# Shaping an antibody against a LytTR family regulator

The target, a LytTR family transcriptional regulator from Fibrella rubiginis: MPKQGQQQLAVSELVYLRSEGNYTWLFWTNGQQTLLPRTLKYVEAKLPANAFVRLHRHHTVNSSHVVGVCQKVTGLVVRLSNGQSLVVARRRRSQILKQFQSLYERLENRP

The starting antibody Fv: VH: QVQLQQSGPELVRPGVSVKISCKGSGYTFTDYHIHWVKQSHAESLEWIGVIETDDGETNYNQKFKDKATMTVDISSSTAYLELARLTSEDSAIYYCARESPDETIIDYWGQGTLVTVSS VL: DIVMTQTPKFLLVSAGDKVTITCKASQSLIKWITWYQQKPGQSPKLLIYYTSFRHTGVPDRFTGSGYGTDFTFTISTVQAEDLAVYFCQQDLGRTMTFGGGTKVEIK

The two are predicted to dock like this:
């Protein structure tokens, strides 16, 4: 479980993680970013297993910060509470749709 | 600095094929998908398709599926658009553009490649 | 395909004027609309995405709003360097489509 020195940030404040080579960026609700000298896989292993989900080889999100799921022309996209939109890898689309079905934004055949 | 450097202008006769290149530099090529867009005139942009640069998977606009072939060469960080059996209606500027995975938006465009089909 | 109807097609304005461009979609986009600027001789440049988010480095005189099928792009105080064609774009249907463009000229 990653921690911030004397300021312990709760895992609930962690929005998503992004890999950068052998490093992992952590994105927090307060807008801060933390760089850890650990792989995304290593950091994931330290997080609650049911609270985070891998979207892409580079992205893992906190499920509690997912506010929408939308099918775009290039694939499935997850919208986060911090305003970001992240792509879902093709092989993970059915899993993500199933997990976040209640948040799915239907566009076709409206009204 | 991010660059998408496209190959130069093509002047070709009807019925031949042309292959346009788009070399990405200043970023990790396989992290960004590549879109291709046709501009026939100043107010006419048409999406040709998108290619996933890490595995070569494609999604084509149905209008272009028998006209265009998109490929990538990861080792050279280059995307390609091949246009088959050209007619005068294919005369246009063709752009490559990269899609950011963090925002799922097209955040950078190549300079464009002019294709002129003359009889 | 989702049809993007962009109006007006042409504006001739003075520096300092407010420019308003409207884009209507044939199906709801919710908020998934993007706006581009294309200056003469240049490739398109991203200005605004997801209705109202400005891309990095875009001046705050460029704004966007809307929901569903009706979207608006505004230049609050147009400047000489804003001479360009502006396009709306959607990427939610089976095919990415663009509006027909709005040519903005400064007199």
């Amino acid at each position: 479980m990653p921690k911030q020195g004397q300021q312990q940030l709760a895992v609930s404040e962690l929005v998503y993680l992004r890999s950068e080579g052998n490093y992992t960026w952590l994105f927090w609700t307060n807008g801060q970013q933390t760089l850890l000298p650990r792989t995304l896989k290593y950091v994931e292993a330290k997080l609650p297993a049911n609270a985070f989900v891998r979207l892409h080889r580079h992205h893992t999100v906190n499920s509690s910060h997912v506010v929408g799921v939308c099918q775009k022309v290039t694939g499935l996209v997850v919208r986060l509470s911090n305003g970001q939109s992240l792509v879902v890898a093709r092989r993970r689309r059915s899993q993500i749709l199933k997990q976040f079905q209640s948040l799915y934004e239907r566009l076709e055949n409206r009204p | 600095q991010v660059q998408l450097q496209q190959s130069g202008p093509e002047l070709v006769r009807p019925g031949v094929s042309v292959k346009i290149s788009c070399k990405g530099s200043g970023y990790t090529f396989t992290d960004y998908h590549i879109h291709w867009v046709k501009q026939s005139h100043a107010e006419s942009l048409e999406w040709i398709g998108v290619i996933e640069t890490d595995d070569g998977e494609t999604n084509y606009n149905q209008k272009f599926k028998d006209k265009a072939t998109m490929t990538v060469d990861i080792s050279s960080s280059t995307a390609y658009l091949e246009l088959a059996r050209l007619t005068s209606e294919d005369s246009a500027i063709y752009y490559c553009a990269r899609e950011s995975p963090d925002e799922t938006i097209i955040d950078y465009w190549g300079q464009g490649t002019l294709v002129t089909v003359s009889s | 395909d989702i049809v993007m109807t962009q109006t007006p097609k042409f504006l001739l304005v003075s520096a300092g004027d407010k420019v308003t461009i409207t884009c209507k979609a044939s199906q709801s986009l919710i908020k998934w609309i993007t706006w581009y600027q294309q200056k003469p001789g240049q490739s398109p440049k991203l200005l605004i995405y997801y209705t109202s988010f400005r891309h990095t480095g875009v001046p705050d005189r460029f704004t966007g709003s809307g929901y569903g099928t009706d979207f608006t792009f505004t230049i609050s105080t147009v400047q000489a360097e804003d001479l360009a064609v502006y396009f709306c774009q959607q990427d939610l249907g089976r095919t990415m489509t663009f509006g027909g463009g709005t040519k903005v000229e400064i007199k």

The site spans target strands carrying K72, R79 and S85 to V87, a loop carrying V73 and T74, and the arginines R18, R57, R90 and R93. Residues are numbered sequentially along each chain, and the antibody's are marked heavy-chain or light-chain. Each candidate is compared with the parent, the best design so far. Every structure, gain, loss and tie here is computed rather than measured.

## 1. Light-chain W32->Q + M96->Y

Does light-chain W32->Q + M96->Y push predicted affinity up or down?

Down. In the parent, light-chain W32 in CDR-L1 rests against target C70, K72, R79 and S85, while light-chain M96 in CDR-L3 touches target V73. The candidate cannot be placed reliably. Losing the broad ring or crowding V73 could be responsible, but this pairing cannot separate the effects.

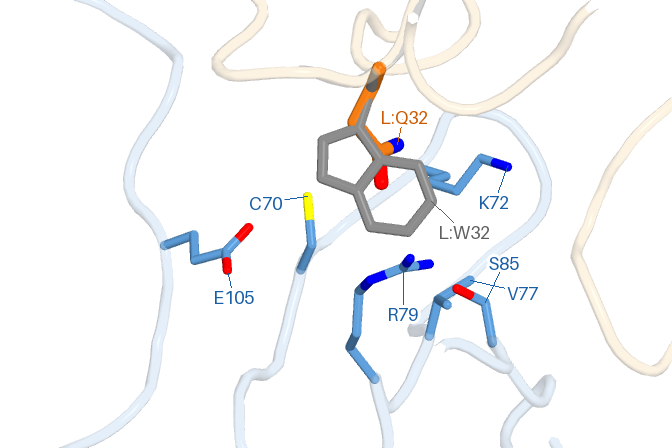
Light-chain W32->Q laid onto the parent's pose, with the old side chain gray, the new one orange, and target residues including C70, K72 and R79 blue. Each close-up shows one of several predicted models, with close polar atoms joined by dashes; the text counts only contacts that most of the models share.

## 2. Heavy-chain T104->H

With heavy-chain T104->H, is predicted binding increased, decreased or unchanged?

Decreased. This CDR-H3 threonine hydrogen-bonds to target K72 through backbone and side chain, and nestles against V77, L86 and V87. Histidine yields no dependable pose, perhaps because its ring is too large for the space.

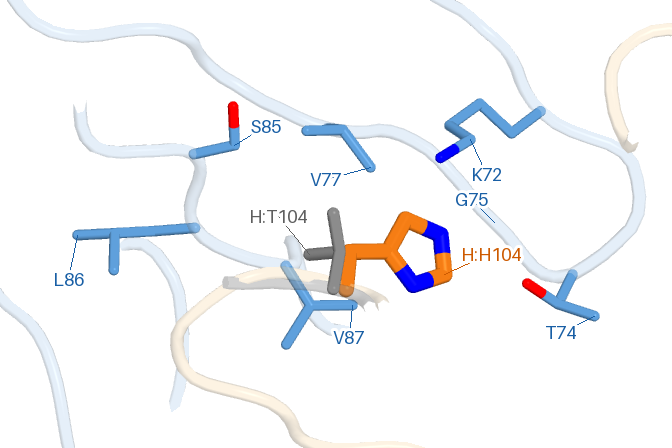
Heavy-chain T104->H among target K72, V77, L86 and V87.

## 3. Heavy-chain V50->R

Is the heavy-chain V50->R candidate predicted to bind more strongly?

No, it appears comparable, and the parent stays. Arginine keeps this CDR-H2 position against target T74 and adds a hydrogen bond to its backbone. However, hydrogen bonds from heavy-chain N59 to target V73 and from heavy-chain E99 to target T74 disappear, plausibly cancelling the gain.

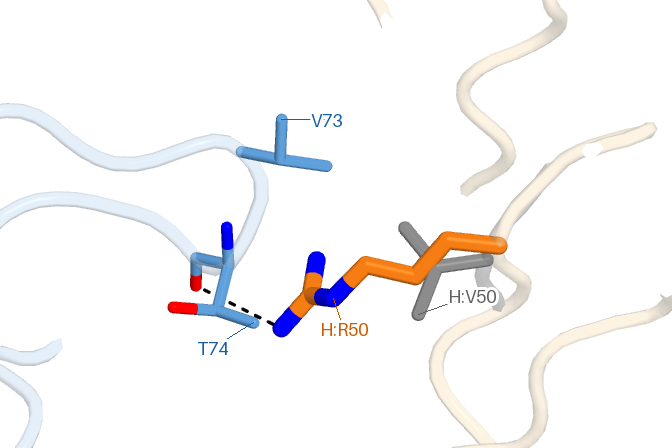
Heavy-chain V50->R beside target V73 and T74.

## 4. Light-chain D91->Y

In which direction, if any, does light-chain D91->Y move modelled binding?

Sharply downward. The CDR-L3 aspartate forms a salt bridge with target K72, and its backbone hydrogen-bonds to that of V73. With tyrosine, no convincing arrangement emerges. Replacing the lysine's charge partner with a bulky neutral ring is a likely cause.

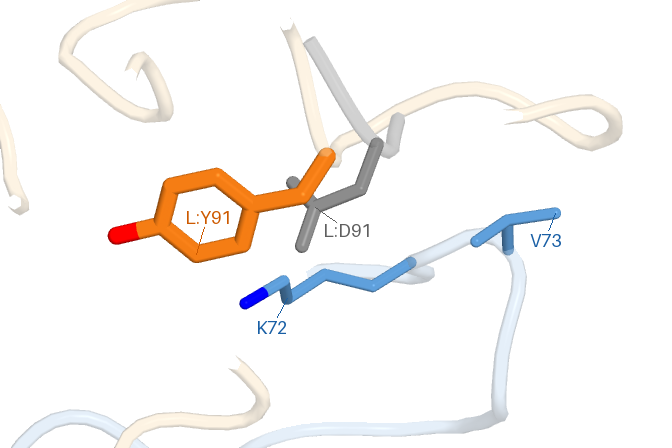
Light-chain D91->Y laid onto the parent's pose near target K72 and V73.

## 5. Heavy-chain T104->E + light-chain F53->Q

For predicted binding, is heavy-chain T104->E + light-chain F53->Q an upgrade or a downgrade?

A large downgrade. The mutations replace the threonine bonded to target K72 and the CDR-L2 ring lying on target G83, and the resulting pose is uncertain. Glutamate might seem to suit a nearby lysine, but like histidine it may not fit. The light-chain mutation could also contribute.

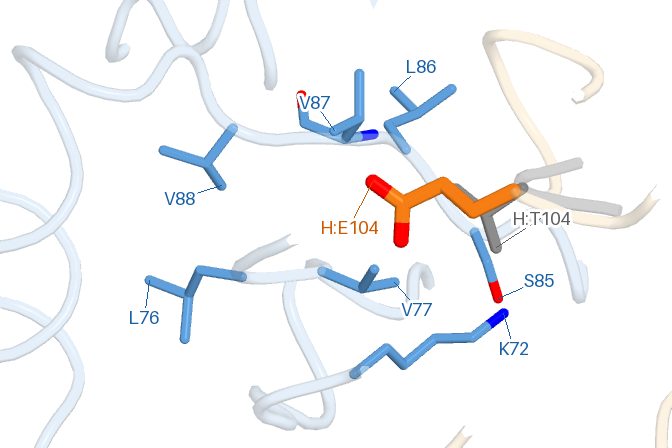
Heavy-chain T104->E laid onto the parent's pose near target K72, V77 and V87.

## 6. Heavy-chain T104->S

Would you expect heavy-chain T104->S to push affinity up or down?

Up, by prediction, and this candidate becomes the parent. Serine keeps the hydrogen bonds to target K72 but gives up threonine's packing, and light-chain L92 loses contact with that lysine. Meanwhile, heavy-chain P101 settles against target V87, and heavy-chain E103 meets target Q84 and hydrogen-bonds to the S85 backbone. Dropping a methyl group while keeping the hydroxyl may let CDR-H3 seat better.

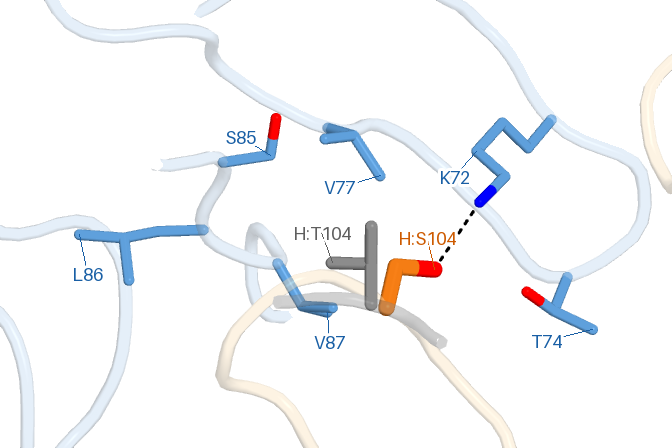
Heavy-chain T104->S with target K72, V77, S85 and V87.

## 7. Heavy-chain H33->Y

Does heavy-chain H33->Y leave computed binding increased, decreased or unchanged?

Essentially unchanged, so the mutation is not kept. The CDR-H1 histidine only grazes target T74, whereas tyrosine packs against it. That closer contact seems insufficient to matter by itself.

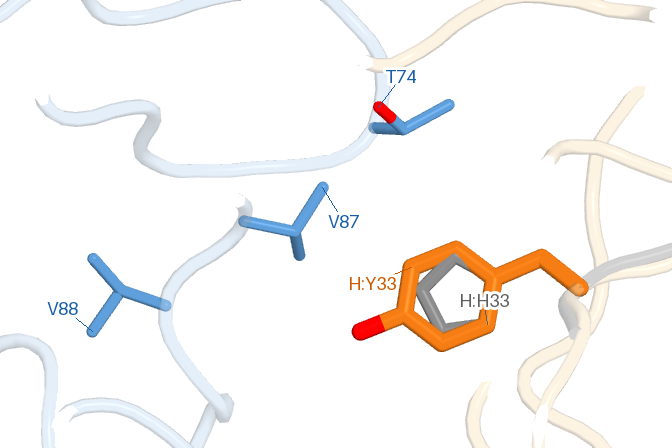
Heavy-chain H33->Y near target T74, V87 and V88.

## 8. Heavy-chain D102->E

Is heavy-chain D102->E predicted to strengthen binding?

Yes, it appears to, and it is carried forward. In the parent, this CDR-H3 aspartate hydrogen-bonds to target H59. Glutamate instead forms a salt bridge with target R18 and lies against R18 and L86, suggesting that its extra methylene helps it combine charge pairing with packing. Elsewhere, light-chain W32 gains contact with target V77, while light-chain M96 eases away from target V73.

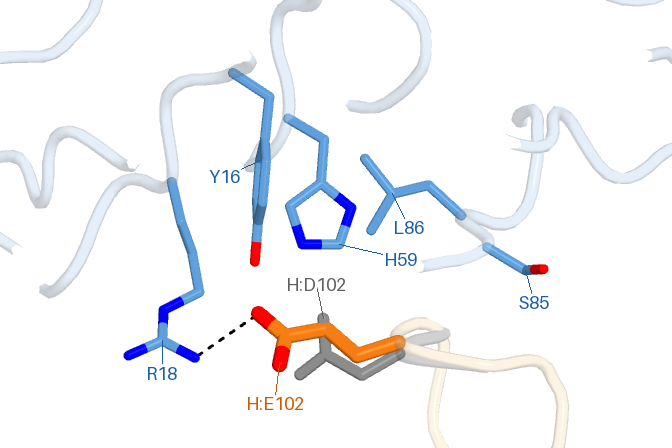
Heavy-chain D102->E beside target R18, H59 and L86.

## 9. Heavy-chain P101->M

Which way, if either, does predicted binding shift with heavy-chain P101->M?

Downward. Methionine preserves this CDR-H3 position's packing and backbone hydrogen bond with target V87, while trading target H59 for H56. Heavy-chain E103 loses its bond to target S85, and light-chain W32 leaves target R79. Proline's rigidity may help hold the loop in a useful shape.

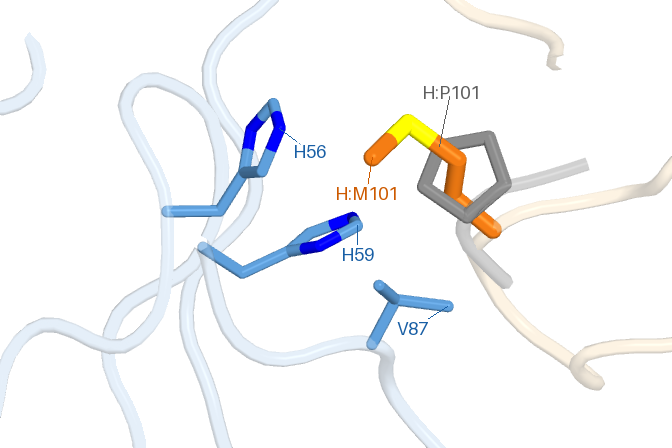
Heavy-chain P101->M with target H56, H59 and V87.

## 10. Light-chain Y50->G

Is light-chain Y50->G an upgrade or a downgrade for modelled binding?

A downgrade. The CDR-L2 tyrosine leans on target R79 and hydrogen-bonds to it, while glycine makes no lasting contact. Heavy-chain T30, P101 and S104 also lose interactions, although heavy-chain E103 gains a hydrogen bond to target Q84. An aromatic ring with a hydroxyl suits arginine and may steady the wider interface.

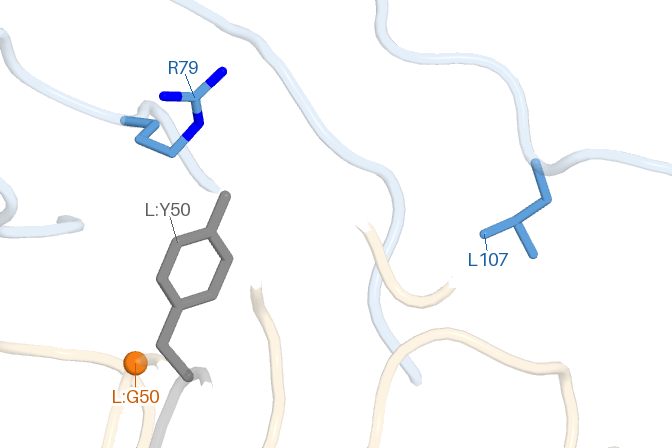
Light-chain Y50->G with target R79 and L107.

## 11. Heavy-chain E102->G

Does heavy-chain E102->G send computed affinity up or down?

Far down. The salt bridge to target R18 and the packing against R18 and L86 vanish, leaving glycine to skim the surface. Heavy-chain T30, P101 and S104 again lose interactions. The missing side chain probably explains much of this, and a more flexible loop may add to it.

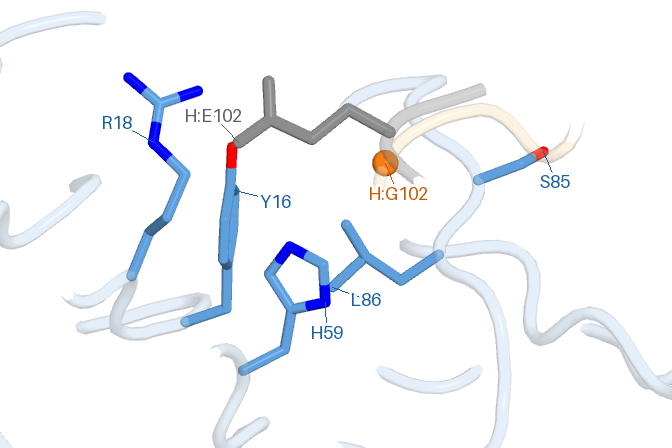
Heavy-chain E102->G near target R18, H59, S85 and L86.

## 12. Heavy-chain E102->W + light-chain I30->Y

How would you classify predicted binding with heavy-chain E102->W + light-chain I30->Y: increased, decreased or unchanged?

About unchanged, and neither mutation is kept. Tryptophan gives up the salt bridge but still covers target R18 and L86, and hydrogen-bonds to H59. In CDR-L1, where isoleucine has no stable contact in the parent, tyrosine reaches target E105 and R106 and bonds to the latter's backbone. The new contacts may offset the lost charge pairing, though neither mutation is tested alone.

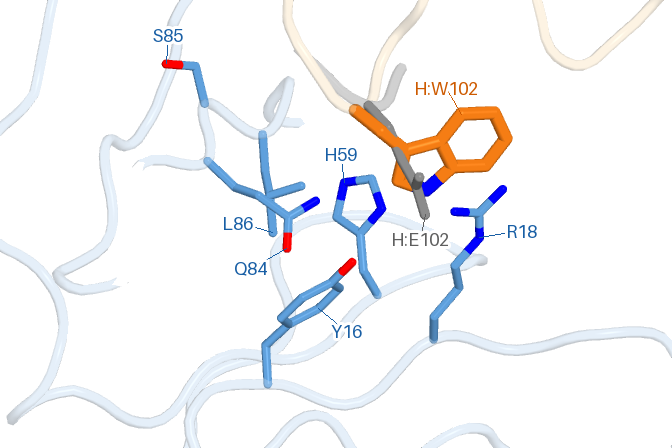
Heavy-chain E102->W beside target R18, H59 and L86.

## 13. Light-chain F53->R + M96->A

Is the light-chain F53->R + M96->A candidate predicted to bind more strongly?

Yes, and it becomes the parent. Arginine stays against target G83 and adds a backbone-directed hydrogen bond that phenylalanine's ring cannot offer. Alanine, like the methionine it replaces, only brushes target V73, and light-chain W32 loses contact with target V77. The new bond is a plausible explanation, but the smaller CDR-L3 side chain could help too.

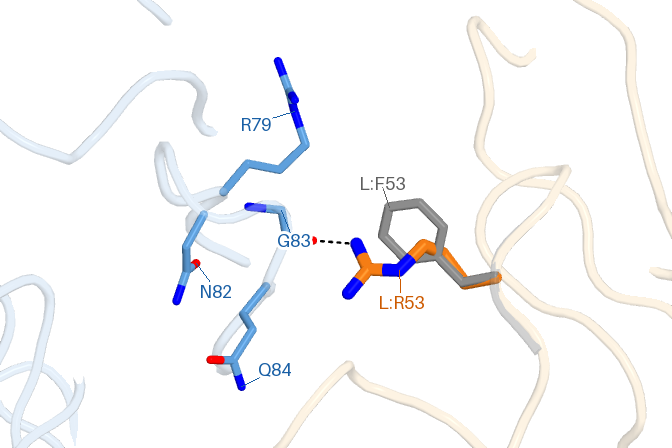
Light-chain F53->R near target R79, N82, G83 and Q84.

## 14. Heavy-chain E57->K + E102->D

For heavy-chain E57->K + E102->D, what is the direction of any predicted change in binding?

Downward. Lysine in CDR-H2 still touches target R90, but puts a positive charge beside that arginine. Aspartate keeps the salt bridge to target R18 and bonds to H59, yet loses glutamate's packing against R18. Charge repulsion and shorter reach may both contribute, the latter in keeping with candidate 8.

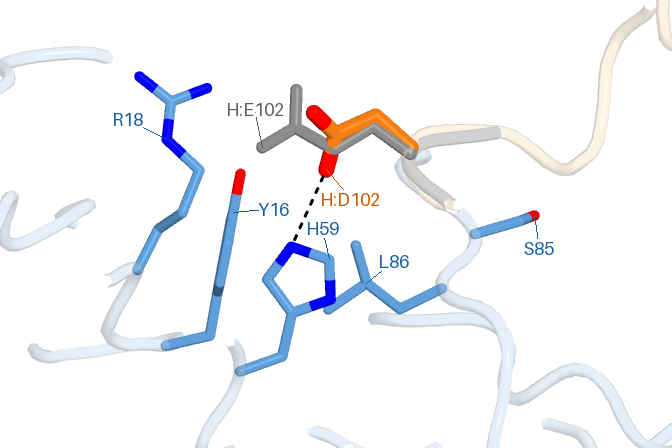
Heavy-chain E102->D with target R18, H59 and L86.

## 15. Heavy-chain E52->L + S100->W

Does heavy-chain E52->L + S100->W upgrade or downgrade expected binding?

It is a steep downgrade. Leucine removes the CDR-H2 glutamate's salt bridges to target R90 and R93. In CDR-H3, tryptophan finds no consistent partner where serine grazed target V87. Heavy-chain T30 and D31 also lose their bonds to target R57, and new bonds from heavy-chain E57 and light-chain G93 do not compensate. The lost acid is a likely cause, though it is not isolated.

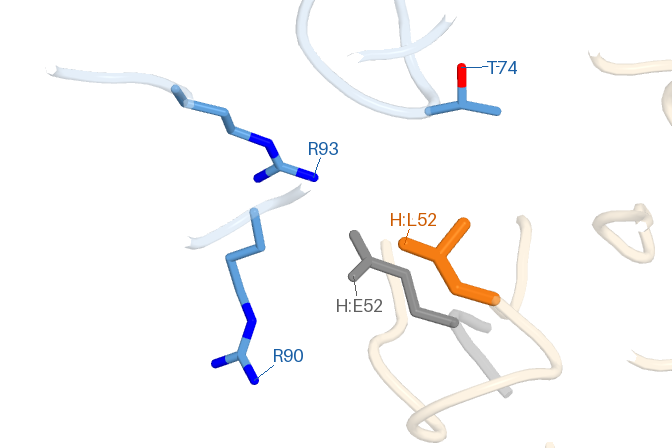
Heavy-chain E52->L near target T74, R90 and R93.

## 16. Heavy-chain H33->F + E99->W

Do you think heavy-chain H33->F + E99->W pushes predicted affinity up or down?

Up, and both mutations enter the parent. The old residues both touch target T74, with the CDR-H3 glutamate also hydrogen-bonding to it. The new rings forgo that bond, but each spans target T74 and V87, suggesting that this patch favors nonpolar cover. Among other shifts, heavy-chain D54 gains a salt bridge to target R57 as heavy-chain T30 loses its bond there. The credit belongs to the pair.

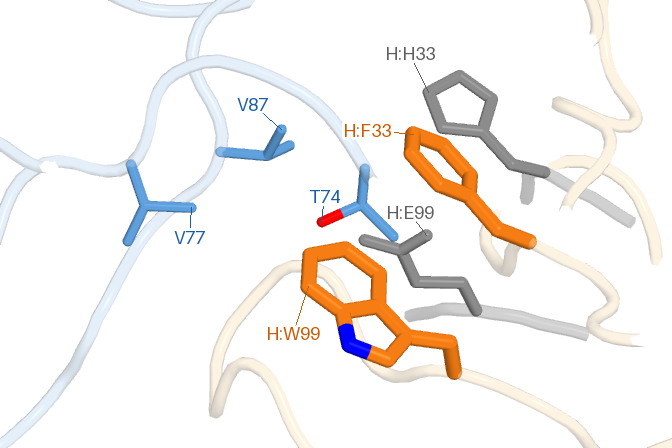
Heavy-chain H33->F + E99->W with target T74, V77 and V87.

## 17. Light-chain W32->I

Is modelled binding increased, decreased or unchanged by light-chain W32->I?

Greatly decreased. Tryptophan spreads across target C70, K72, R79 and S85 and hydrogen-bonds to E105, whereas isoleucine scarcely reaches the surface. Together with candidate 1, this suggests that the position needs the broad indole ring, and that hydrophobicity alone is not enough.

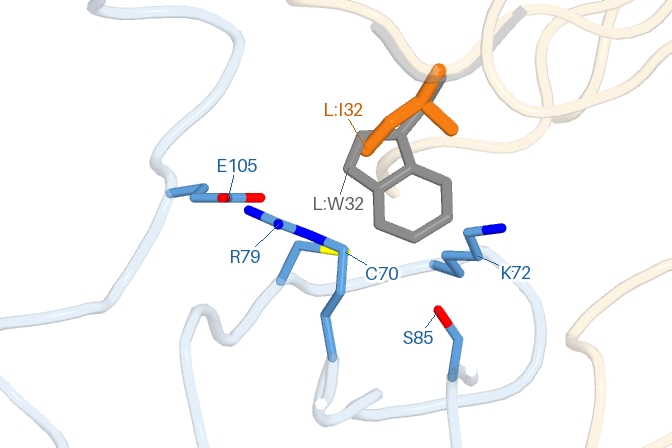
Light-chain W32->I among target C70, K72, R79, S85 and E105.

## The resulting design

The best design is candidate 16: VH: QVQLQQSGPELVRPGVSVKISCKGSGYTFTDYFIHWVKQSHAESLEWIGVIETDDGETNYNQKFKDKATMTVDISSSTAYLELARLTSEDSAIYYCARWSPEESIIDYWGQGTLVTVSS VL: DIVMTQTPKFLLVSAGDKVTITCKASQSLIKWITWYQQKPGQSPKLLIYYTSRRHTGVPDRFTGSGYGTDFTFTISTVQAEDLAVYFCQQDLGRTATFGGGTKVEIK

It carries heavy-chain H33->F + E99->W + D102->E + T104->S and light-chain F53->R + M96->A. It is predicted to bind far better than the starting antibody, with a confidently modelled interface.

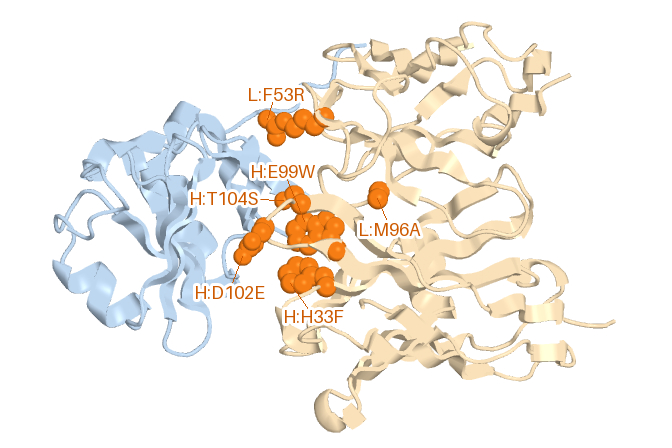
The whole final complex, with the target pale blue, the antibody pale orange and side chains that differ from the start as orange spheres.

## What does this target want from a binder?

The predictions favor acids facing the target's basic residues: light-chain D91 at target K72, heavy-chain E52 at target R90 and R93, and heavy-chain E102 at target R18. At the last of these, enough length to pack appears to matter alongside charge.

They also favor aromatic cover, with light-chain W32 and Y50 around target R79, and heavy-chain F33 and W99 together over target T74 and V87. CDR-H3 fares best with rigid heavy-chain P101 and small, polar heavy-chain S104, which ends up bonded to the target S85 backbone. Light-chain R53, a hydrogen-bond donor to target G83, is favored in combination with the small light-chain A96.

The predictions argue against larger side chains at heavy-chain 104, trimming light-chain W32 or Y50, and cutting heavy-chain E102 back to glycine. Removing the acids facing target K72 and R90 also looks risky. An added contact may bring nothing if it displaces others.